The binder covers a patch of helices and adjoining loops on TsaE, a tRNA threonylcarbamoyladenosine biosynthesis protein from Gammaproteobacteria. This surface mixes hydrophobic side chains, charged groups and exposed backbone.

Target sequence: MKIENELEMLQAGAVFAKGLRPGLLIFLIGDLGAGKTTFVRGVLRALGHVGAVKSPTYNIVEPYELDNQLFYHFDLYRVSDAEELEYMGIRDYLRTDTISFVEWPDKGEGILPVADVVINFTINGTKRVLEMVAK

Starting binder, a 121-residue nanobody: EVQLVESGGGLVQPGGSLRLSCAASGRIFFIIVAGWFRQAPGKGRELVASISNLTDRTYYPDSVEGRFTISRDNAKRMVYLQMNSLRAEDTAVYYCAADILDPGGSESFYWGQGTQVTVSS

Predicted complex (target, then binder):
């Protein structure tokens, strides 16, 4: 799937939001600036969230509650040891009644469960390419 | 450069109605999502309605569902809140807010200045 600009990335998130169900774990894989956070923002905007949606690089996790559904947005970029996720209690976030988006999931290898969906973001000049794999 | 300006607040009796308007102006390519927040004295700001231009869906918390209706006119860059069956607990300052793409493709979040709604006999 080719993405031409920010609005199209937001729209891709909005389309993805139509298939959400409680308990989904979504891994977002790609380099800095590949559009991972913009995609998450598109999901949340599609569900009526108004206000900032920034990657929680320092806080690791940001919660959102929309239409009685709890969402978590993780950014593991600054995680140096996957055991840090155990200390923060990440298993308490990843429940059957929550939906979680995880940026930089390789930083949590060994601790994170298998994702339900993996989305690969590739930078191609000013454009982006998305590849979605259900697991 | 983008401005949101609310109007339509005032004093109303319980059970009454008010319609709030929000005019958006400035360098706007696309209003992604717009909403109304309220803030009662001593409380934080609470979302009471939103409308997504990505999906054309509206969202309301339980406290106002069935009584408040958000709508918009994107050509006029207007967002509205129809408030019916008003109660004393609806007394608050009401703020328009929006996430907006500028013509250069940058997204920014904006607040209006607020308009007072008072429900009192």
């Amino acid at each position: 799937m080719k993405i031409e600009n920010e609005l199209e990335m937001l729209q891709a998130g909005a389309v993805f939001a139509k298939g959400l169900r409680p308990g989904l774990l979504i891994f977002l894989i790609g380099d800095l600036g590949a559009g991972k956070t913009t995609f998450v923002r598109g999901v949340l905007r599609a569900l009526g969230h108004v206000g900032a949606v920034k990657s929680p690089t320092y806080n690791i996790v940001e919660p959102y509650e929309l239409d009685n559904q709890l969402f978590y947005h993780f950014d593991l970029y600054r995680v140096s040891d996957a055991e840090e996720l155990e200390y923060m209690g990440i298993r308490d976030y990843l429940r059957t009644d929550t939906i979680s988006f995880v940026e930089w999931p390789d930083k949590g290898e060994g601790i994170l469960p298998v994702a339900d969906v993996v989305i690969n973001f590739t930078i191609n000049g000013t454009k982006r390419v998305l590849e979605m794999v259900a697991k | 450069e983008v401005q949101l300006v609310e109007s339509g607040g005032g004093l109303v009796q319980p059970g009454g109605s008010l319609r709030l308007s929000c005019a958006a102006s400035g360098r706007i390519f696309f209003i992604i999502v717009a909403g109304w927040f309220r803030q009662a004295p001593g409380k934080g700001r609470e979302l009471v309605a939103s409308i997504s231009n990505l999906t054309d869906r509206t969202y309301y918390p339980d406290s106002v569902e069935g009584r408040f209706t958000i709508s918009r006119d994107n050509a006029k860059r207007m967002v509205y809140l129809q408030m019916n069956s008003l109660r004393a607990e609806d007394t608050a300052v009401y703020y328009c807010a929006a996430d907006i793409l500028d013509p250069g493709g940058s997204e920014s979040f904006y607040w209006g200045q607020g308009t007072q709604v008072t429900v009192s006999s």

Numbering runs sequentially along each chain, not by an antibody scheme. The target's helices present Glu6, Leu7, Leu10, Arg41 and Arg45, and a loop presents Gly48 to Gly51. Nothing here is measured in a lab: the structures are computed, and each effect is judged from the predicted interface. Each variant is compared with the parent sequence, the best design so far.

## V33I/E107A

What happens when the binder takes V33I/E107A, enlarging a CDR1 side chain and removing a CDR3 charge?

Result: Predicted binding is reduced, and the parent sequence stays. Binder Ile33 meets target Arg45, Gly48 and Val50 as valine does. Ala107 escapes the like charge of target Glu6 but gives up salt bridges to Arg41 and Arg45. Hydrogen bonds to the target backbone also disappear elsewhere, so several losses may contribute.

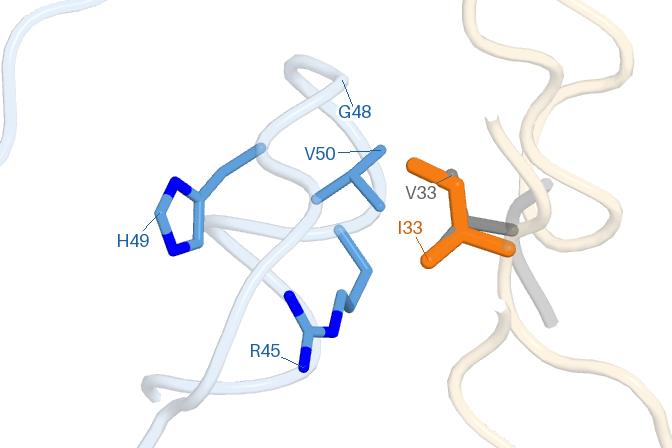
V33I beside target Arg45, Gly48 and Val50, with the old side chain gray, the new one orange and target residues blue. Here and below, any dashes link polar atoms that lie close in one sampled model; the description keeps to bonds found in a majority of the models.

## I32K/F109Y

How does the binder fare with the more polar side chains of I32K/F109Y?

Result: The pair is predicted to be severely damaging and is dropped. In the parent sequence, Ile32 rests on target Leu10 and Arg45, and Phe109 on target Val50 and Gly51. The variant cannot be placed reliably. A lysine between a leucine and a positive arginine is a plausible cause, though tyrosine may contribute.

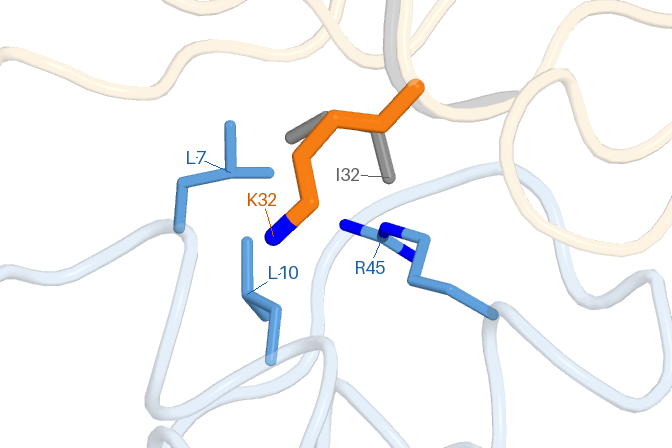
I32K overlaid on the parent sequence's pose, near target Leu7, Leu10 and Arg45.

## I32L/L54V

What about I32L/L54V, which keeps both binder positions hydrophobic?

Result: Predicted binding is greatly reduced, so neither change is kept. Binder Ile32 and Leu54 both lie against target Arg45, and reach Leu10 and Ala14 respectively. Their replacements yield no dependable complex, suggesting that branching or reach matters at one or both positions.

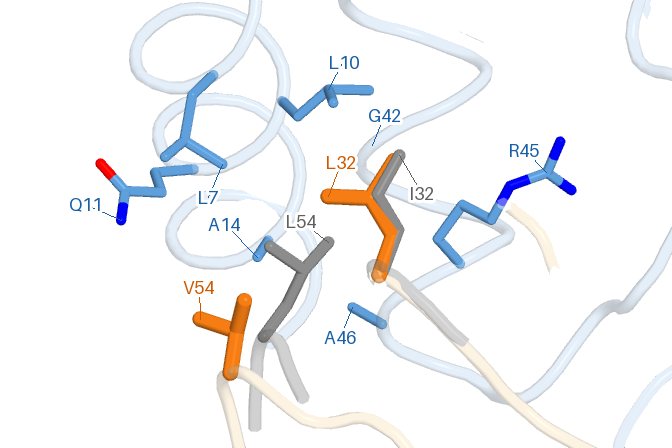
I32L/L54V overlaid on the parent sequence's pose, near target Leu10, Ala14 and Arg45.

## A34W/F109L

What follows from A34W/F109L, which adds an aromatic side chain to CDR1 and removes one from CDR3?

Result: This is expected to help, and the variant becomes the parent sequence. Binder Trp34, like alanine, only grazes target Val50. Leu109 keeps contact with target Gly51 but loses Val50, while binder Phe29 gains target Leu7. These contacts do not clearly explain the gain.

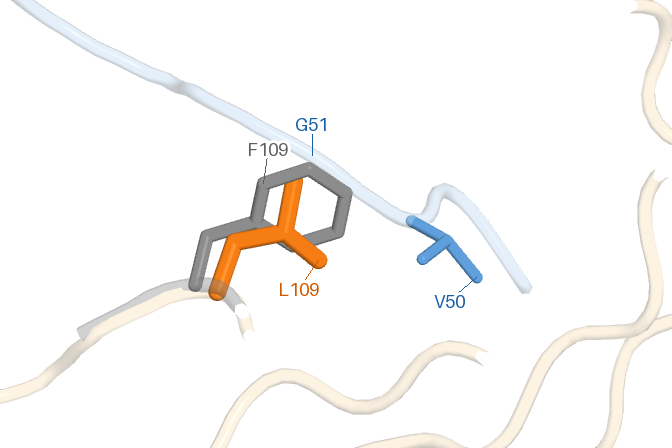
F109L beside target Val50 and Gly51.

## A97S/L109N

How does CDR3 respond to the polar pair A97S/L109N?

Result: The changes are expected to hurt and are set aside. Binder position 97 still skims target Val50, and 109 still meets Gly51. Elsewhere, binder Phe29 loses target Leu7, and binder Val33 loses target Gly48. Polar groups here may shed water without gaining hydrogen bonds in return.

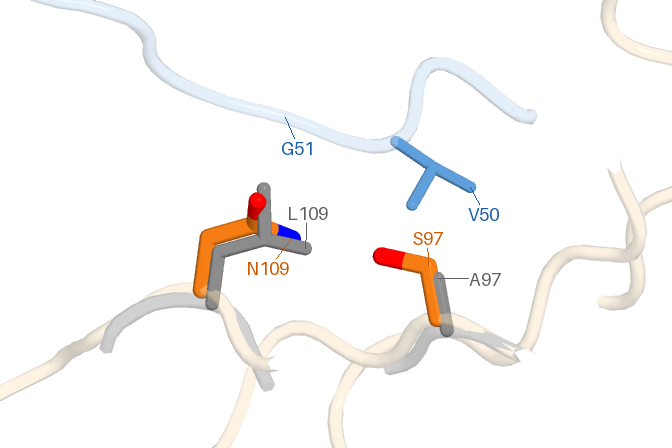
A97S/L109N beside target Val50 and Gly51.

## F30L/V33L

What do two leucines in CDR1, F30L/V33L, do?

Result: Predicted binding falls sharply, and the parent sequence stands. Binder Phe30 ordinarily leans on target Leu7, while Val33 sits among target Arg45, Gly48 and Val50. The variant's placement is uncertain. Leucine branches farther from the backbone than valine and may fit position 33 poorly, but that change is not isolated.

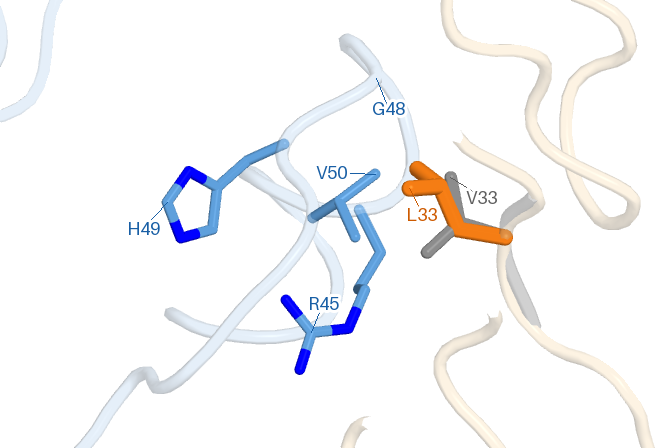
V33L overlaid on the parent sequence's pose, near target Arg45, Gly48 and Val50.

## L101I/E107S

Where does L101I/E107S, with an isomer and a small hydroxyl side chain, leave the binder?

Result: The pair is predicted to be tolerated, with no clear gain, and is not carried forward. Ile101 keeps target Leu7 but loses Glu6. Ser107 trades the salt bridges for hydrogen bonds to target Glu6 and Arg41. Relief from repulsion by Glu6 may help offset the lost attraction.

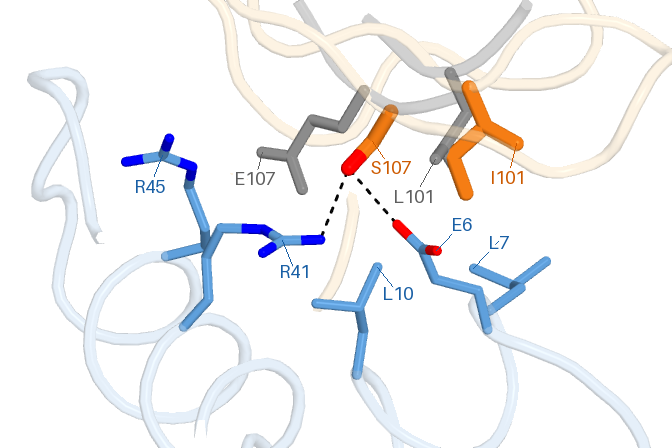
L101I/E107S beside target Glu6, Leu7, Arg41 and Arg45.

## S50E/L101P

What is the effect of S50E/L101P, putting an acid in CDR2 and a proline in CDR3?

Result: It is expected to hurt badly, and both changes are discarded. In the parent sequence, Ser50 hydrogen-bonds to the backbone of target Gly48, and Leu101 covers target Glu6 and Leu7. No trustworthy arrangement emerges afterwards. Glutamate may crowd the serine's site, or proline may distort CDR3.

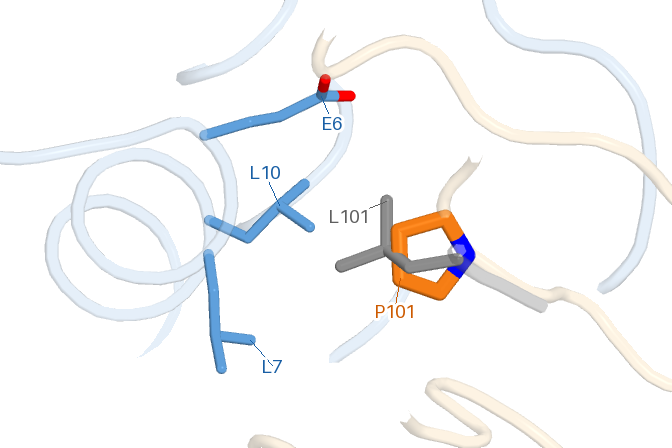
L101P overlaid on the parent sequence's pose, near target Glu6, Leu7 and Leu10.

## V33I/Y59V

How does isoleucine at binder position 33 fare with a different partner, in V33I/Y59V?

Result: Predicted binding is improved, making this the parent sequence. Ile33 retains target Arg45, Gly48 and Val50. Binder Tyr59, by now against target Leu66 and Asp67, gives way to a valine that just brushes target Leu47 and Gly48. Binder Arg57 gains contact with target Leu47, though other CDR2 packing is lost. Removing the ring may let CDR2 resettle, but neither change can claim the credit alone.

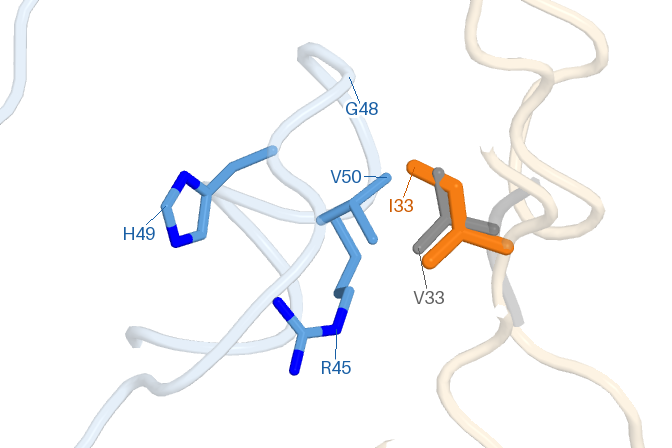
V33I beside target Arg45, Gly48, His49 and Val50.

## F30M/E107A

What comes of F30M/E107A, pairing a flexible methionine with the loss of an acid?

Result: The combination is predicted to be advantageous and is carried forward. Binder Met30 keeps target Leu7. Ala107 hardly reaches the target, losing both its salt bridges and the repulsion from Glu6, while binder Asp99 now bridges target Arg41 as well as Arg45. Asp99 may compensate, yet it gains the same bridge in V33I/E107A, so the accompanying changes seem to matter.

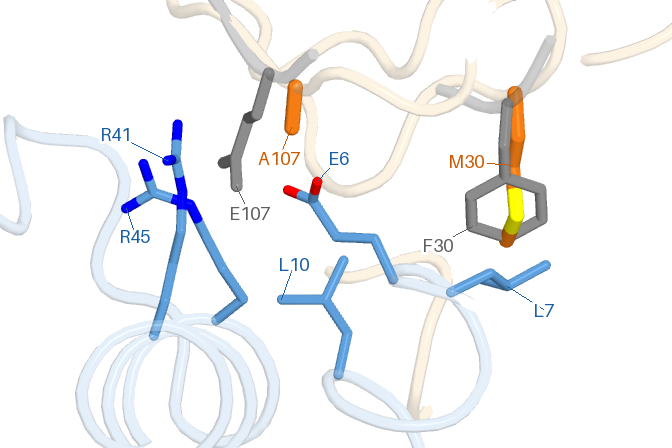
F30M/E107A beside target Glu6, Leu7, Arg41 and Arg45.

## W34A/S108D

What if the binder regains its original alanine and adds an acid, with W34A/S108D?

Result: Predicted binding is reduced, so the parent sequence remains. Either residue at binder position 34 only grazes target Val50, and Asp108 lacks serine's faint contact with target Arg41. The contacts explain little. Tryptophan might support the binder's own loops, or the added charge might disturb CDR3.

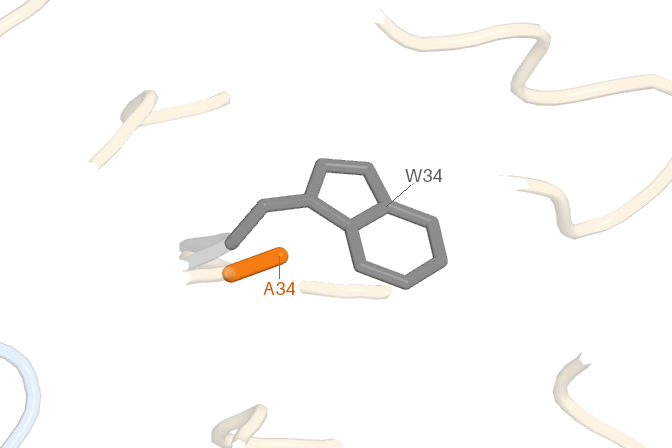
W34A, with no target residue close enough to be drawn.

## R57L/D99Q

What does neutralizing two binder charges through R57L/D99Q do?

Result: It is predicted to be highly damaging and is not adopted. In the parent sequence, Arg57 forms a salt bridge with target Asp67, and Asp99 with target Arg41 and Arg45. The variant has no reliable binding geometry, plausibly because neither replacement can supply those charge pairs.

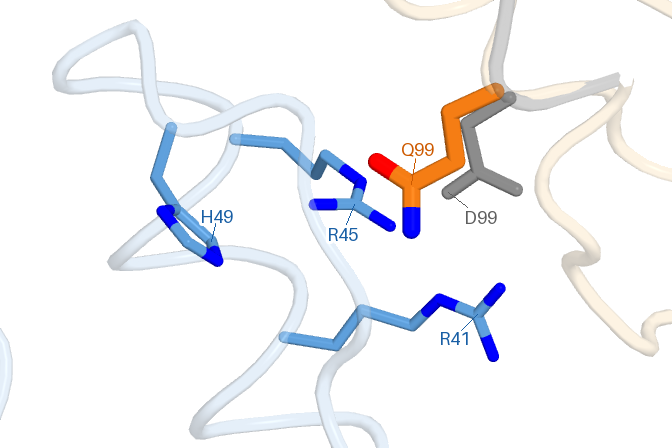
D99Q overlaid on the parent sequence's pose, near target Arg41, Arg45 and His49.

## I33L/S106T

How is the binder affected by I33L/S106T, which moves one methyl group and adds another?

Result: Predicted binding drops steeply, leaving the parent sequence in place. Binder Ile33 nestles against target Arg45, Gly48 and Val50, whereas Ser106 scarcely reaches target Glu6. The new contacts are uncertain. Both variants carrying Leu33 fare poorly, suggesting a preference for the beta branching of valine and isoleucine.

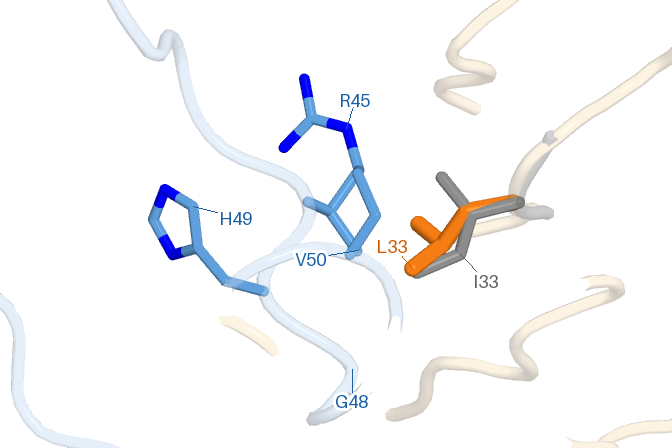
I33L beside target Arg45, Gly48 and Val50.

## G35F/S52Q

What happens when two small binder residues grow, as in G35F/S52Q?

Result: The pair is expected to hurt greatly and is rejected. Gly35 lies at the fringe of target Val50, and Ser52 hydrogen-bonds to the backbone of target Arg45. The variant finds no convincing orientation. Either larger side chain could crowd the interface, and phenylalanine could also strain the binder's fold.

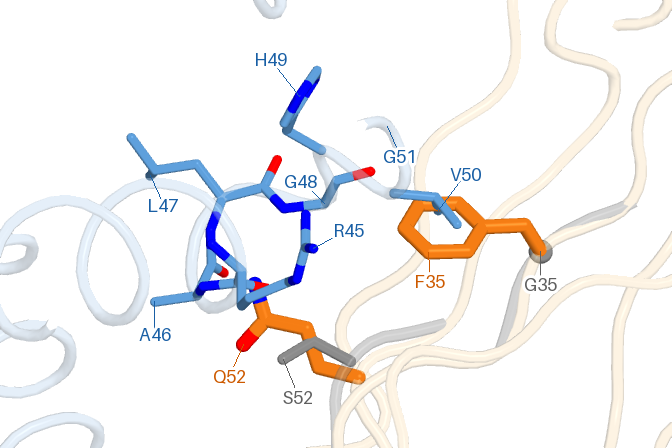
G35F/S52Q overlaid on the parent sequence's pose, near target Arg45, Ala46 and Val50.

## S52L/S106A

What follows when S52L/S106A removes two binder hydroxyls?

Result: Predicted binding is strongly reduced, and neither change is retained. The complex cannot be modelled with confidence. Leucine cannot reproduce the hydrogen bond from binder Ser52 to the backbone of target Arg45. Since binder Ser106 only skims target Glu6, position 52 is the likelier cause.

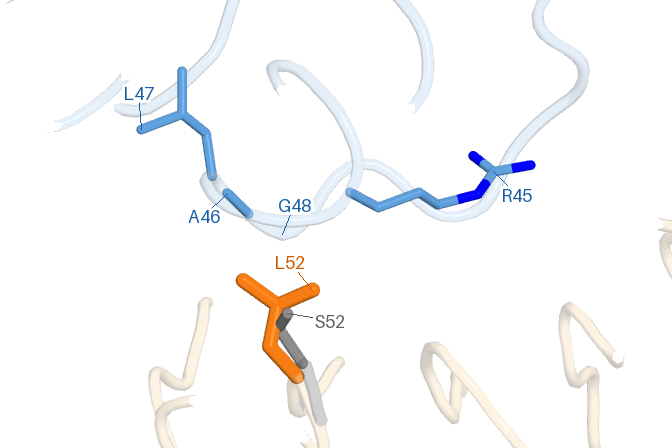
S52L overlaid on the parent sequence's pose, near target Arg45, Ala46 and Gly48.

## What this target wants

The best design carries F30M/V33I/A34W/Y59V/E107A/F109L. Its modelled interface is confident, and predicted binding is greatly improved over the start.

Final sequence: EVQLVESGGGLVQPGGSLRLSCAASGRIFMIIIWGWFRQAPGKGRELVASISNLTDRTVYPDSVEGRFTISRDNAKRMVYLQMNSLRAEDTAVYYCAADILDPGGSASLYWGQGTQVTVSS

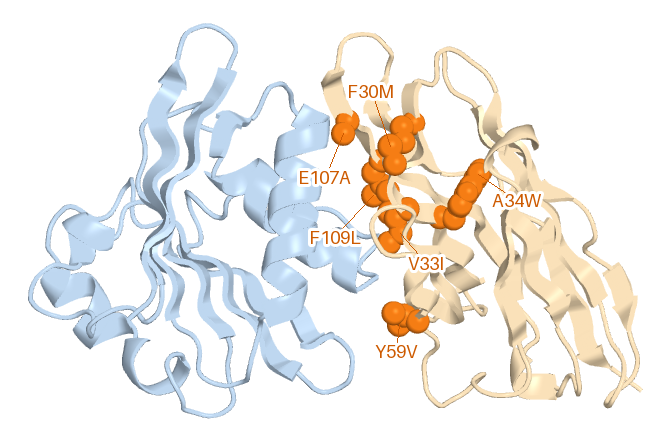
The final complex, with the target pale blue, the binder pale orange and side chains that differ from the start as orange spheres.

The predictions favor closely fitted hydrophobic side chains. Binder Met30 and Leu101 cover target Leu7, binder Ile32 and Leu54 meet target Leu10 and Arg45, and binder Ile33, Phe37 and Leu109 surround target Val50. Position 33 appears to suit beta branching, while Trp34 may contribute indirectly.

They also favor small hydroxyl residues at binder positions 50, 52 and 55, which bond to the backbone of target Gly48, Arg45 and Ala46. Charges appear most useful where binder Asp99 meets target Arg41 and Arg45, and binder Arg57 meets target Asp67. An acid at binder position 107, near target Glu6, can be dispensable.

Because every variant carries paired changes, the cautions are inferences. In the binder, the predictions argue against lysine or leucine at 32, leucine at 33, larger residues at 50 or 52, polar replacements at 109, and neutralizing 57 and 99 together.